Researcher: The target is a Vibrio protein containing an alpha-amylase-like C-terminal domain, and our sequence may cover just one domain. The site spans helices, strands and nearby loops.

Target sequence: MEASEWLPIYQKWIGIRKQYKALQSGSLQWLYCDEQVMVFVRQWKEEAIVVAFNLDEYERNVNLPLWQVGLNAKQLHQLLDKGEVVSGERHFSVNIPAMNCRIWQIE

Starting minibinder, 71 residues: NRRKRLLVIFMIVSAYPNKMDSEELLEFLKEIMESDLDDEEALEKLIDLIEKYGKKDVEEVRKAFRKAMKN

Modelled complex:
């Protein structure tokens, strides 16, 4: 059931964590937070990873103020689903599926 | 409610800076996923994990977990 659906996600996240120091020892800065949606950035040197969680039963669109964390980001590259790229300048509009998460590398 | 519990625990472990071994963390996540625990039992196992790695903010973790599960 739901447990078997989460195992591949956990395994993929662990693989990503092994690859990115930001997810092991990086700093944490919050980008957006409300009752159901939490988005933060973890940063280690030039490496920055955005992590988002949506606890709502509906998908959410969130505008992320990446300029506020001192990053001159151009693109977000999704690490859990290959090929998704979000472009932006100061703000990045992202979609987080219901009861799900997203992890992006900042480029 | 089990999906929410798994997601909230995932959020918390992904947010904390720690020196936790990645394979140990995966085994913890598998245990929570496979166990027939209620929310408070899962929280106590999460607290045990965080305390092992010397994290001072155990009460912040309890607050975050309970707040997230309430909504």
């Amino acid at each position: 059931m739901e447990a078997s659906e989460w195992l591949p996600i956990y395994q993929k996240w662990i693989g990503i964590r092994k690859q990115y120091k930001a997810l092991q020892s990086g700093s944490l800065q919050w980008l957006y937070c409300d009752e159901q949606v939490m988005v933060f950035v973890r940063q280690w040197k030039e490496e920055a990873i955005v992590v988002a969680f949506n606890l709502d039963e509906y998908e959410r669109n969130v505008n992320l103020p990446l300029w506020q964390v001192g990053l001159n980001a151009k693109q977000l590259h999704q690490l859990l689903d290959k090929g998704e790229v979000v472009s932006g300048e100061r703000h990045f509009s992202v979609n987080i599926p219901a009861m799900n998460c997203r992890i992006w590398q900042i480029e | 409610n089990r999906r929410k519990r798994l997601l909230v625990i995932f959020m918390i472990v992904s947010a904390y800076p720690n020196k936790m071994d990645s394979e140990e963390l995966l085994e913890f996540l598998k245990e929570i996923m496979e166990s027939d625990l209620d929310d408070e039992e899962a929280l106590e196992k999460l607290i045990d994990l965080i305390e092992k790695y010397g994290k001072k903010d155990v009460e912040e973790v309890r607050k975050a977990f309970r707040k997230a599960m309430k909504n």

Modeller: All structures and binding changes here are computed predictions, not experimental observations. Each trial is compared with the template, the best design so far.

Researcher: The first trial is A15->E in binder helix 1, where alanine rests against target F40. What happens?

Modeller: It ranks far lower. The binder adopts a different pose, with the glutamate contacting target W13, F40 and F53 and forming salt bridges to R17 and R42. Those pairings may not repay the cost of burying a charge among aromatic rings.

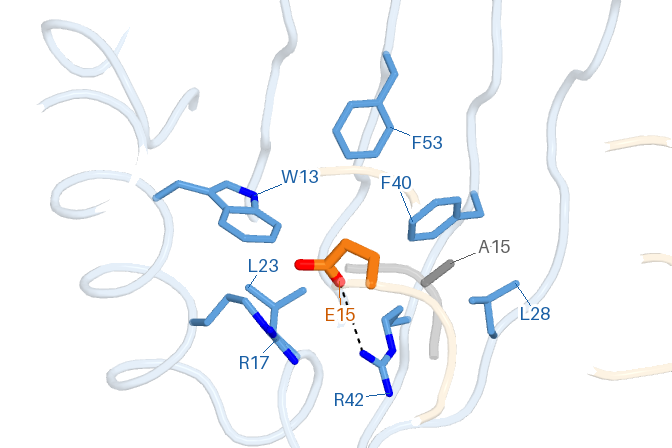
A15->E near target W13, R17, F40 and R42, with the old side chain gray, the new one orange and target residues blue. Each close-up shows one of several predicted models, with close polar atoms joined by dashes; the text counts only contacts that most of the models share.

Researcher: And R3->Q + A15->E? Binder R3 pairs with target E5, touches W6 and M99, and hydrogen-bonds to the M99 backbone.

Modeller: A large predicted loss. No reliable pose emerges, so contacts cannot explain it. A15->E is already unfavorable alone, leaving the part played by R3->Q unclear.

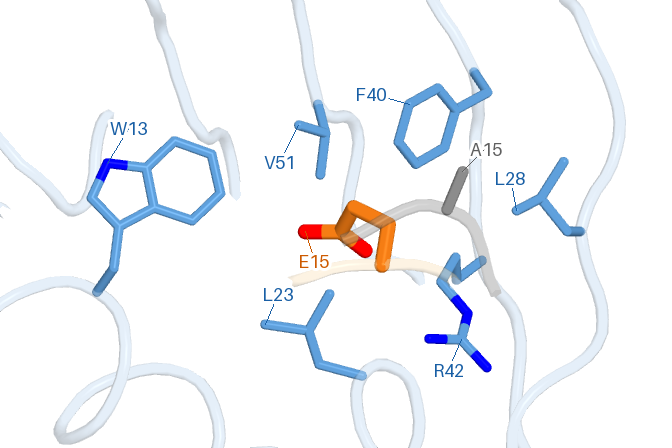
A15->E from the paired mutations, near target W13, F40 and R42.

Researcher: In helix 2, binder E23 forms a salt bridge with target K18. What does E23->A do?

Modeller: Predicted binding is reduced. Alanine makes no lasting target contact, which suggests the charge pair is useful.

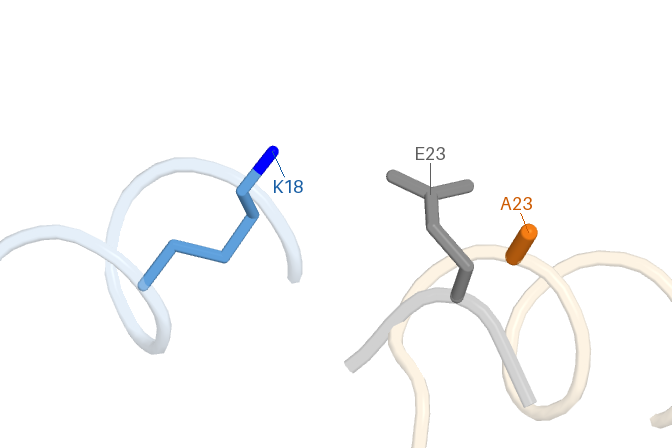
E23->A beside target K18.

Researcher: What about E23->F, replacing that same partner of target K18 with a ring?

Modeller: It ranks lower. The pose changes, and phenylalanine finds no stable partner. Hydrophobic bulk apparently cannot substitute for the negative charge.

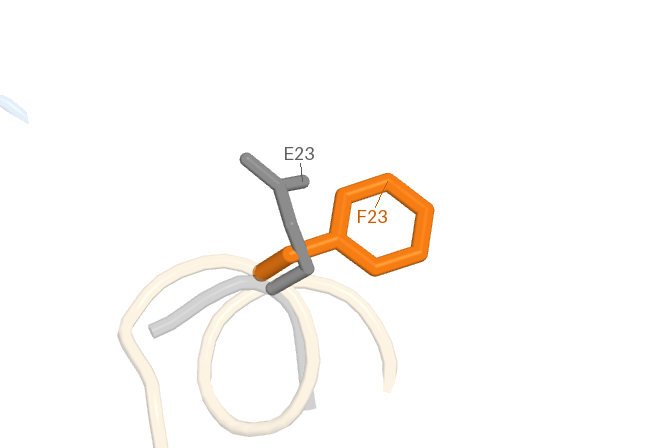
E23->F, with the old binder overlaid on the new pose.

Researcher: Binder F10, in helix 1, sits against target Y10, W13, F53 and C101. How does F10->L fare?

Modeller: It ranks higher and becomes the template. Leucine keeps the three aromatic partners but not C101, and binder S14 gains a hydrogen bond to target W13. A smaller hydrophobic side chain may let the helix settle better.

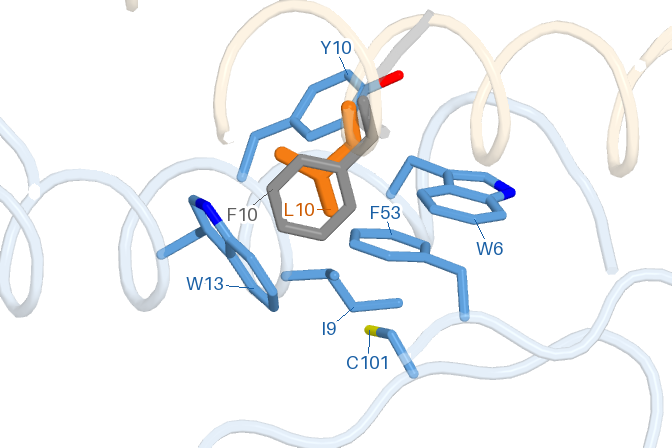
F10->L among target Y10, W13, F53 and C101.

Researcher: Next is L6->I + L29->Y. Binder L6 touches target W6 and Y10, with a backbone hydrogen bond to the latter, while binder L29 touches target Y10 and I14.

Modeller: The predicted effect is strongly negative. Both positions keep their neighbors, but that hydrogen bond disappears, and binder L7 loses target W6. Isoleucine's branching near the backbone or tyrosine's bulk could disturb the fit; their effects aren't separated.

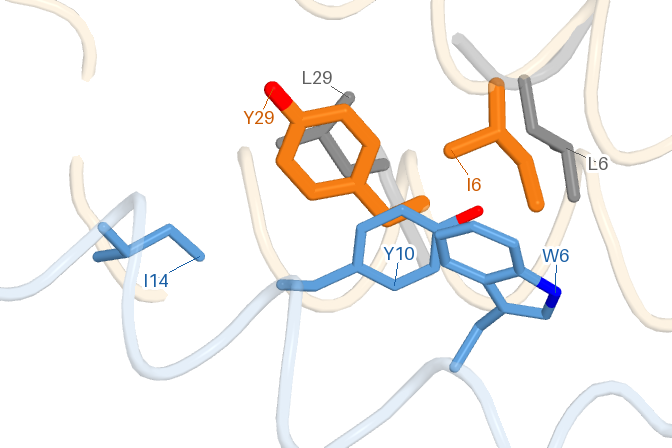
L6->I + L29->Y beside target W6, Y10 and I14.

Researcher: And S14->M? This binder serine touches and hydrogen-bonds to target W13, while its backbone bonds to target R42.

Modeller: A predicted gain, so the template now carries F10->L + S14->M. Methionine keeps the backbone bond and lies against target W13, R17 and L23, while binder Y16 gains target L28. The longer nonpolar chain probably fills space that serine leaves open.

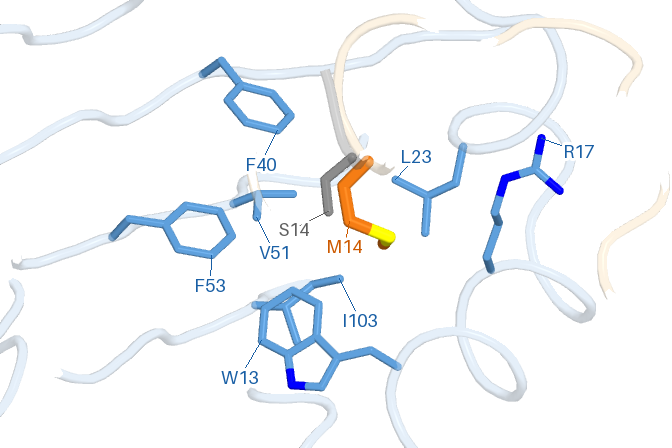
S14->M near target W13, R17 and L23.

Researcher: What about L10->M, where the binder's leucine meets target Y10, W13 and F53?

Modeller: Predicted binding is greatly reduced. Methionine has the same partners, so they don't explain it, though binder A15 and Y16 both lose target L28. Leucine's compact shape may seat the helix better than either a flexible chain or a ring.

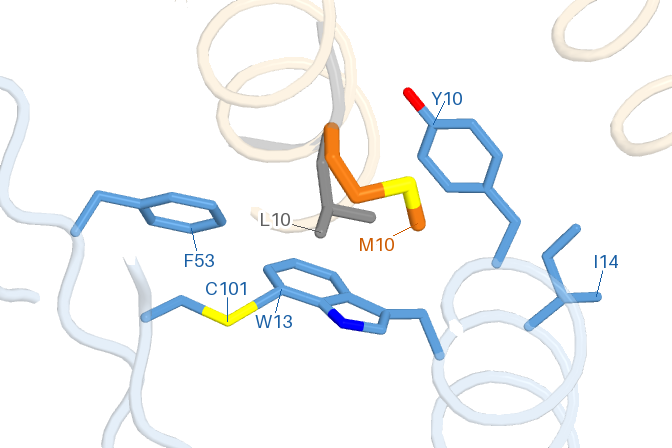
L10->M among target Y10, W13 and F53.

Researcher: Now M14->I + L29->R. Binder M14 contacts target W13, R17 and L23, and binder L29 contacts target Y10 and I14.

Modeller: The pair ranks far lower. Isoleucine keeps target W13 but trades R17 and L23 for F40 and V51, while arginine retains only target Y10. Altered packing, a charge on a hydrophobic patch, or both could be responsible.

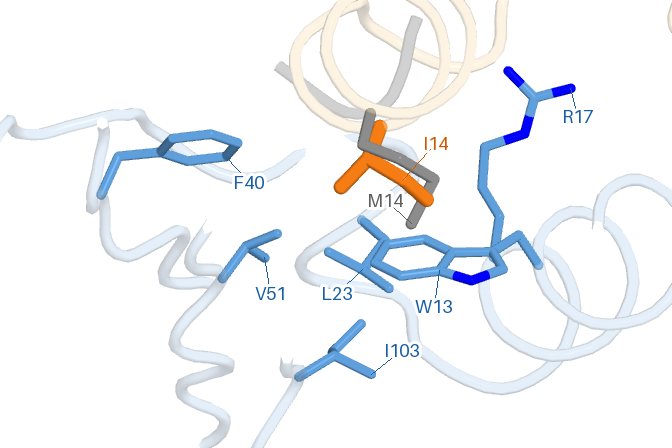
M14->I near target W13, R17, L23, F40 and V51.

Researcher: How about L7->A + S22->T? Binder L7 nestles among target F53, L55, M99, N100 and C101. Binder S22 hydrogen-bonds to target R17 and touches K18.

Modeller: That is predicted to be very harmful. Alanine only grazes target F53 and L55, and threonine meets target I14 in place of serine's partners. Lost packing and the lost hydrogen bond are both plausible causes.

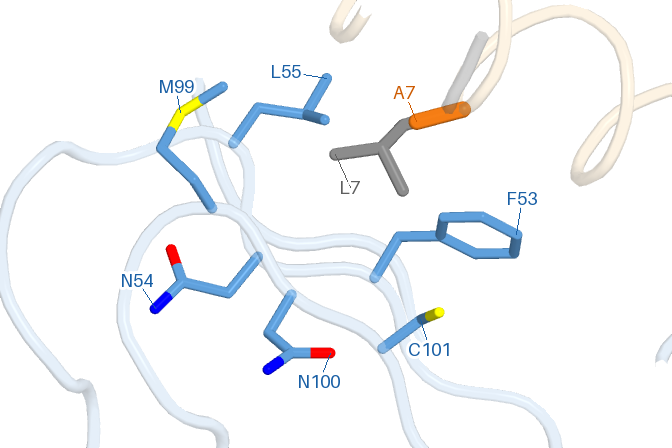
L7->A near target F53, L55 and M99.

Researcher: And M11->K + L26->K? Binder M11 lies on target M38 and F53, and binder L26 on target Y10, Q11 and I14.

Modeller: A predicted loss. The pose shifts: binder K11 reaches target W13 and C101 and hydrogen-bonds to N100, while binder K26 meets target L7 and Y10. Charges probably suit the original, largely nonpolar patches poorly, though neither mutation is tested alone.

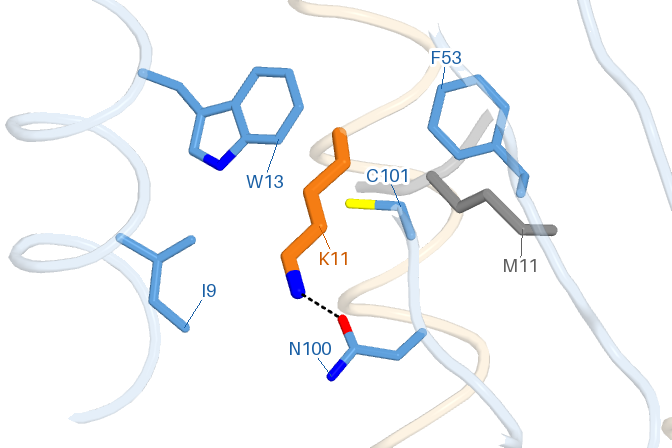
M11->K near target W13, N100 and C101, with the old binder overlaid on the new pose.

Researcher: What does S22->N do, given the serine's bond to target R17 and contact with K18?

Modeller: Its predicted effect is negative. Asparagine keeps both interactions and adds target I14, but binder E23 loses its salt bridge to target K18. The larger residue may disrupt its neighbor's pairing.

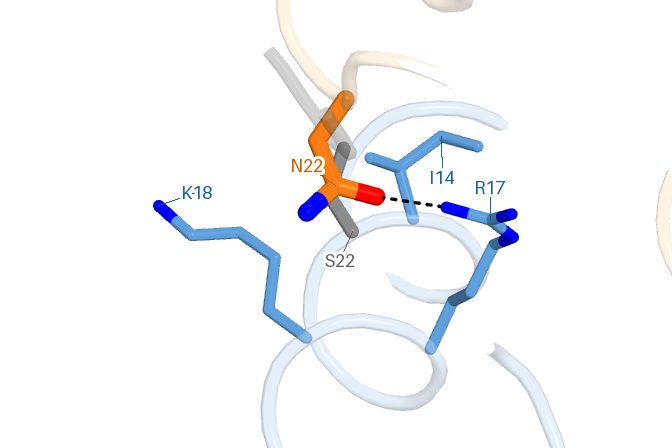
S22->N beside target I14, R17 and K18.

Researcher: Binder K30 leans on target W6 and L7. What about K30->R?

Modeller: It ranks lower. Arginine keeps only target W6, and binder S22 loses its hold on target R17 and K18. The charge is the same, so the broader tip may be nudging helix 2.

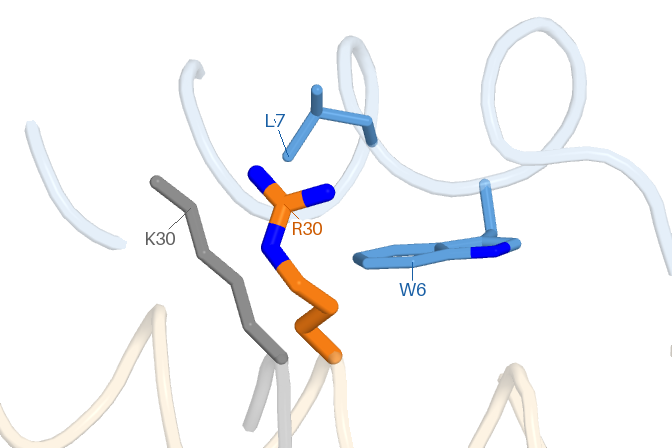
K30->R beside target W6 and L7.

Researcher: Next is V13->E + L26->I. Binder V13 just brushes target R17, and binder L26 covers target Y10, Q11 and I14.

Modeller: Predicted binding is sharply reduced. Glutamate forms a salt bridge with target R17, but isoleucine exchanges all three of leucine's partners for target L7. Binder L6 and V8 lose contacts too. Disturbed packing, from either mutation, seems to outweigh the new charge pair.

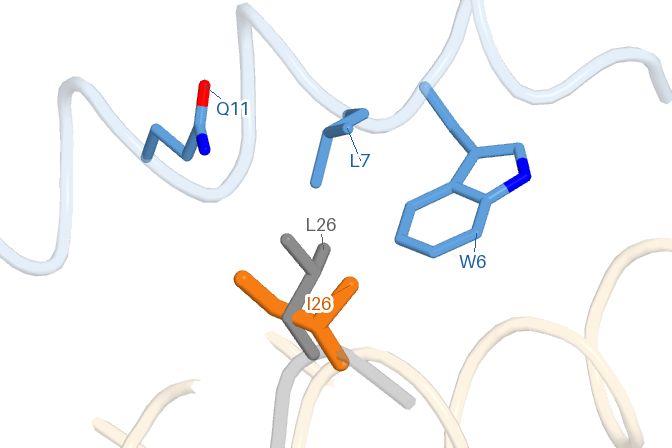
L26->I near target W6, L7 and Q11, with the old binder overlaid on the new pose.

Researcher: And binder L7->R, replacing the leucine among target F53, L55, M99, N100 and C101?

Modeller: Predicted binding is essentially unchanged, and the template keeps leucine. Arginine touches target M99 and C101 and hydrogen-bonds to the M99 backbone, a bond that binder R3 loses. Its long chain and polar tip may roughly compensate for what is given up.

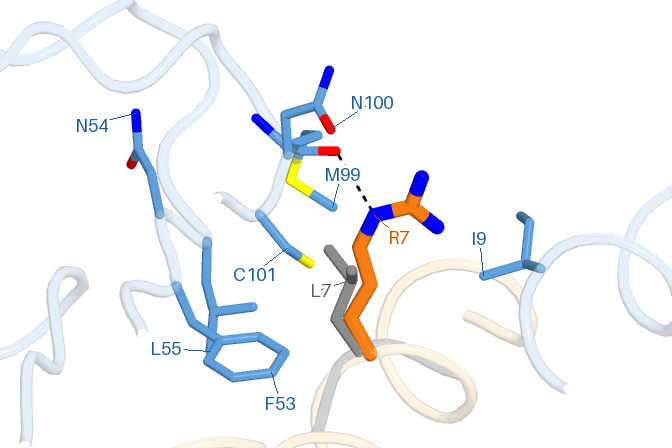
L7->R near target F53, L55, M99 and C101.

Researcher: What about P17->G + A64->M? Binder P17, in a loop, lightly contacts target R17, Q24 and R42. Binder A64, in helix 4, has no consistent target partner.

Modeller: Predicted binding is improved, and both mutations enter the template. The glycine backbone hydrogen-bonds to target R17, and methionine reaches target W30, as binder A15 and Y16 now do. A freer loop, added packing around the tryptophan, or both may account for the gain.

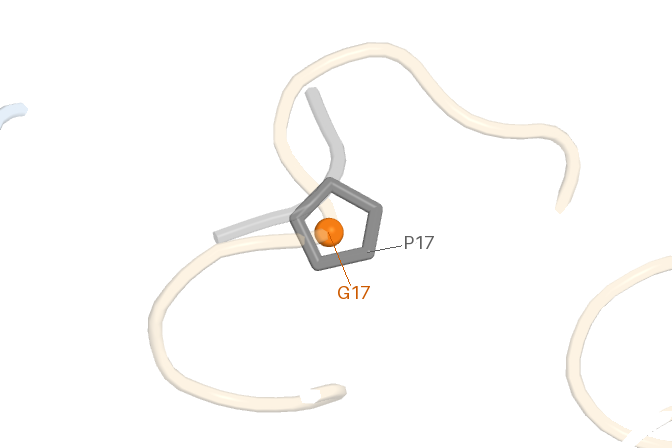
P17->G in the binder loop, with no target residue close enough to be drawn.

Researcher: Which design is best overall?

Modeller: The one carrying F10->L + S14->M + P17->G + A64->M. It ranks far higher than the start, and its interface is confidently predicted.

Final sequence: NRRKRLLVILMIVMAYGNKMDSEELLEFLKEIMESDLDDEEALEKLIDLIEKYGKKDVEEVRKMFRKAMKN

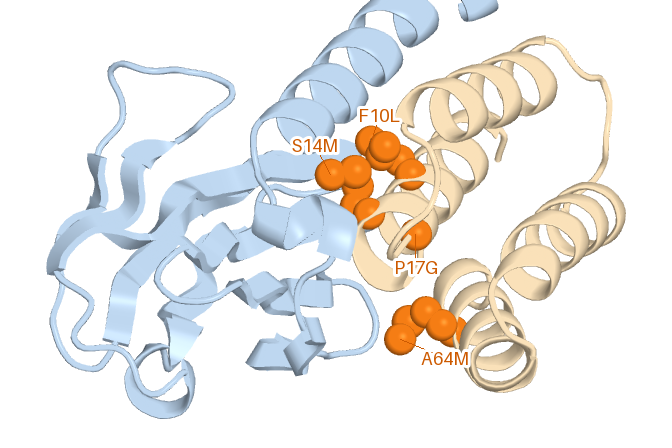
The final complex, with the target pale blue, the binder pale orange and side chains that differ from the start as orange spheres.

Researcher: So what does this target want from a binder?

Modeller: The predictions favor closely fitted hydrophobic side chains along helix 1. Binder position 10 does best with leucine against target Y10, W13 and F53, and position 14 with methionine reaching target W13 and L23. Binder L6, L7, M11 and A15 extend that face, although position 7 tolerates arginine. On helix 2, binder L26 and L29 cover target Y10 and I14.

At the polar edge, they favor a small hydrogen-bonding serine at binder position 22 for target R17, and glutamate at 23 for target K18. Binder G17 and M64 are favored as a pair, with a backbone bond to target R17 and packing on target W30.

They disfavor glutamate at binder position 15, methionine at 10, asparagine at 22, arginine at 30 and removal of the charge at 23. Paired mutations also suggest caution with positive charges at 11, 26 and 29, and with isoleucine at 6, 14 and 26. Overall, the predictions favor preserving the hydrophobic fit over adding salt bridges at its expense.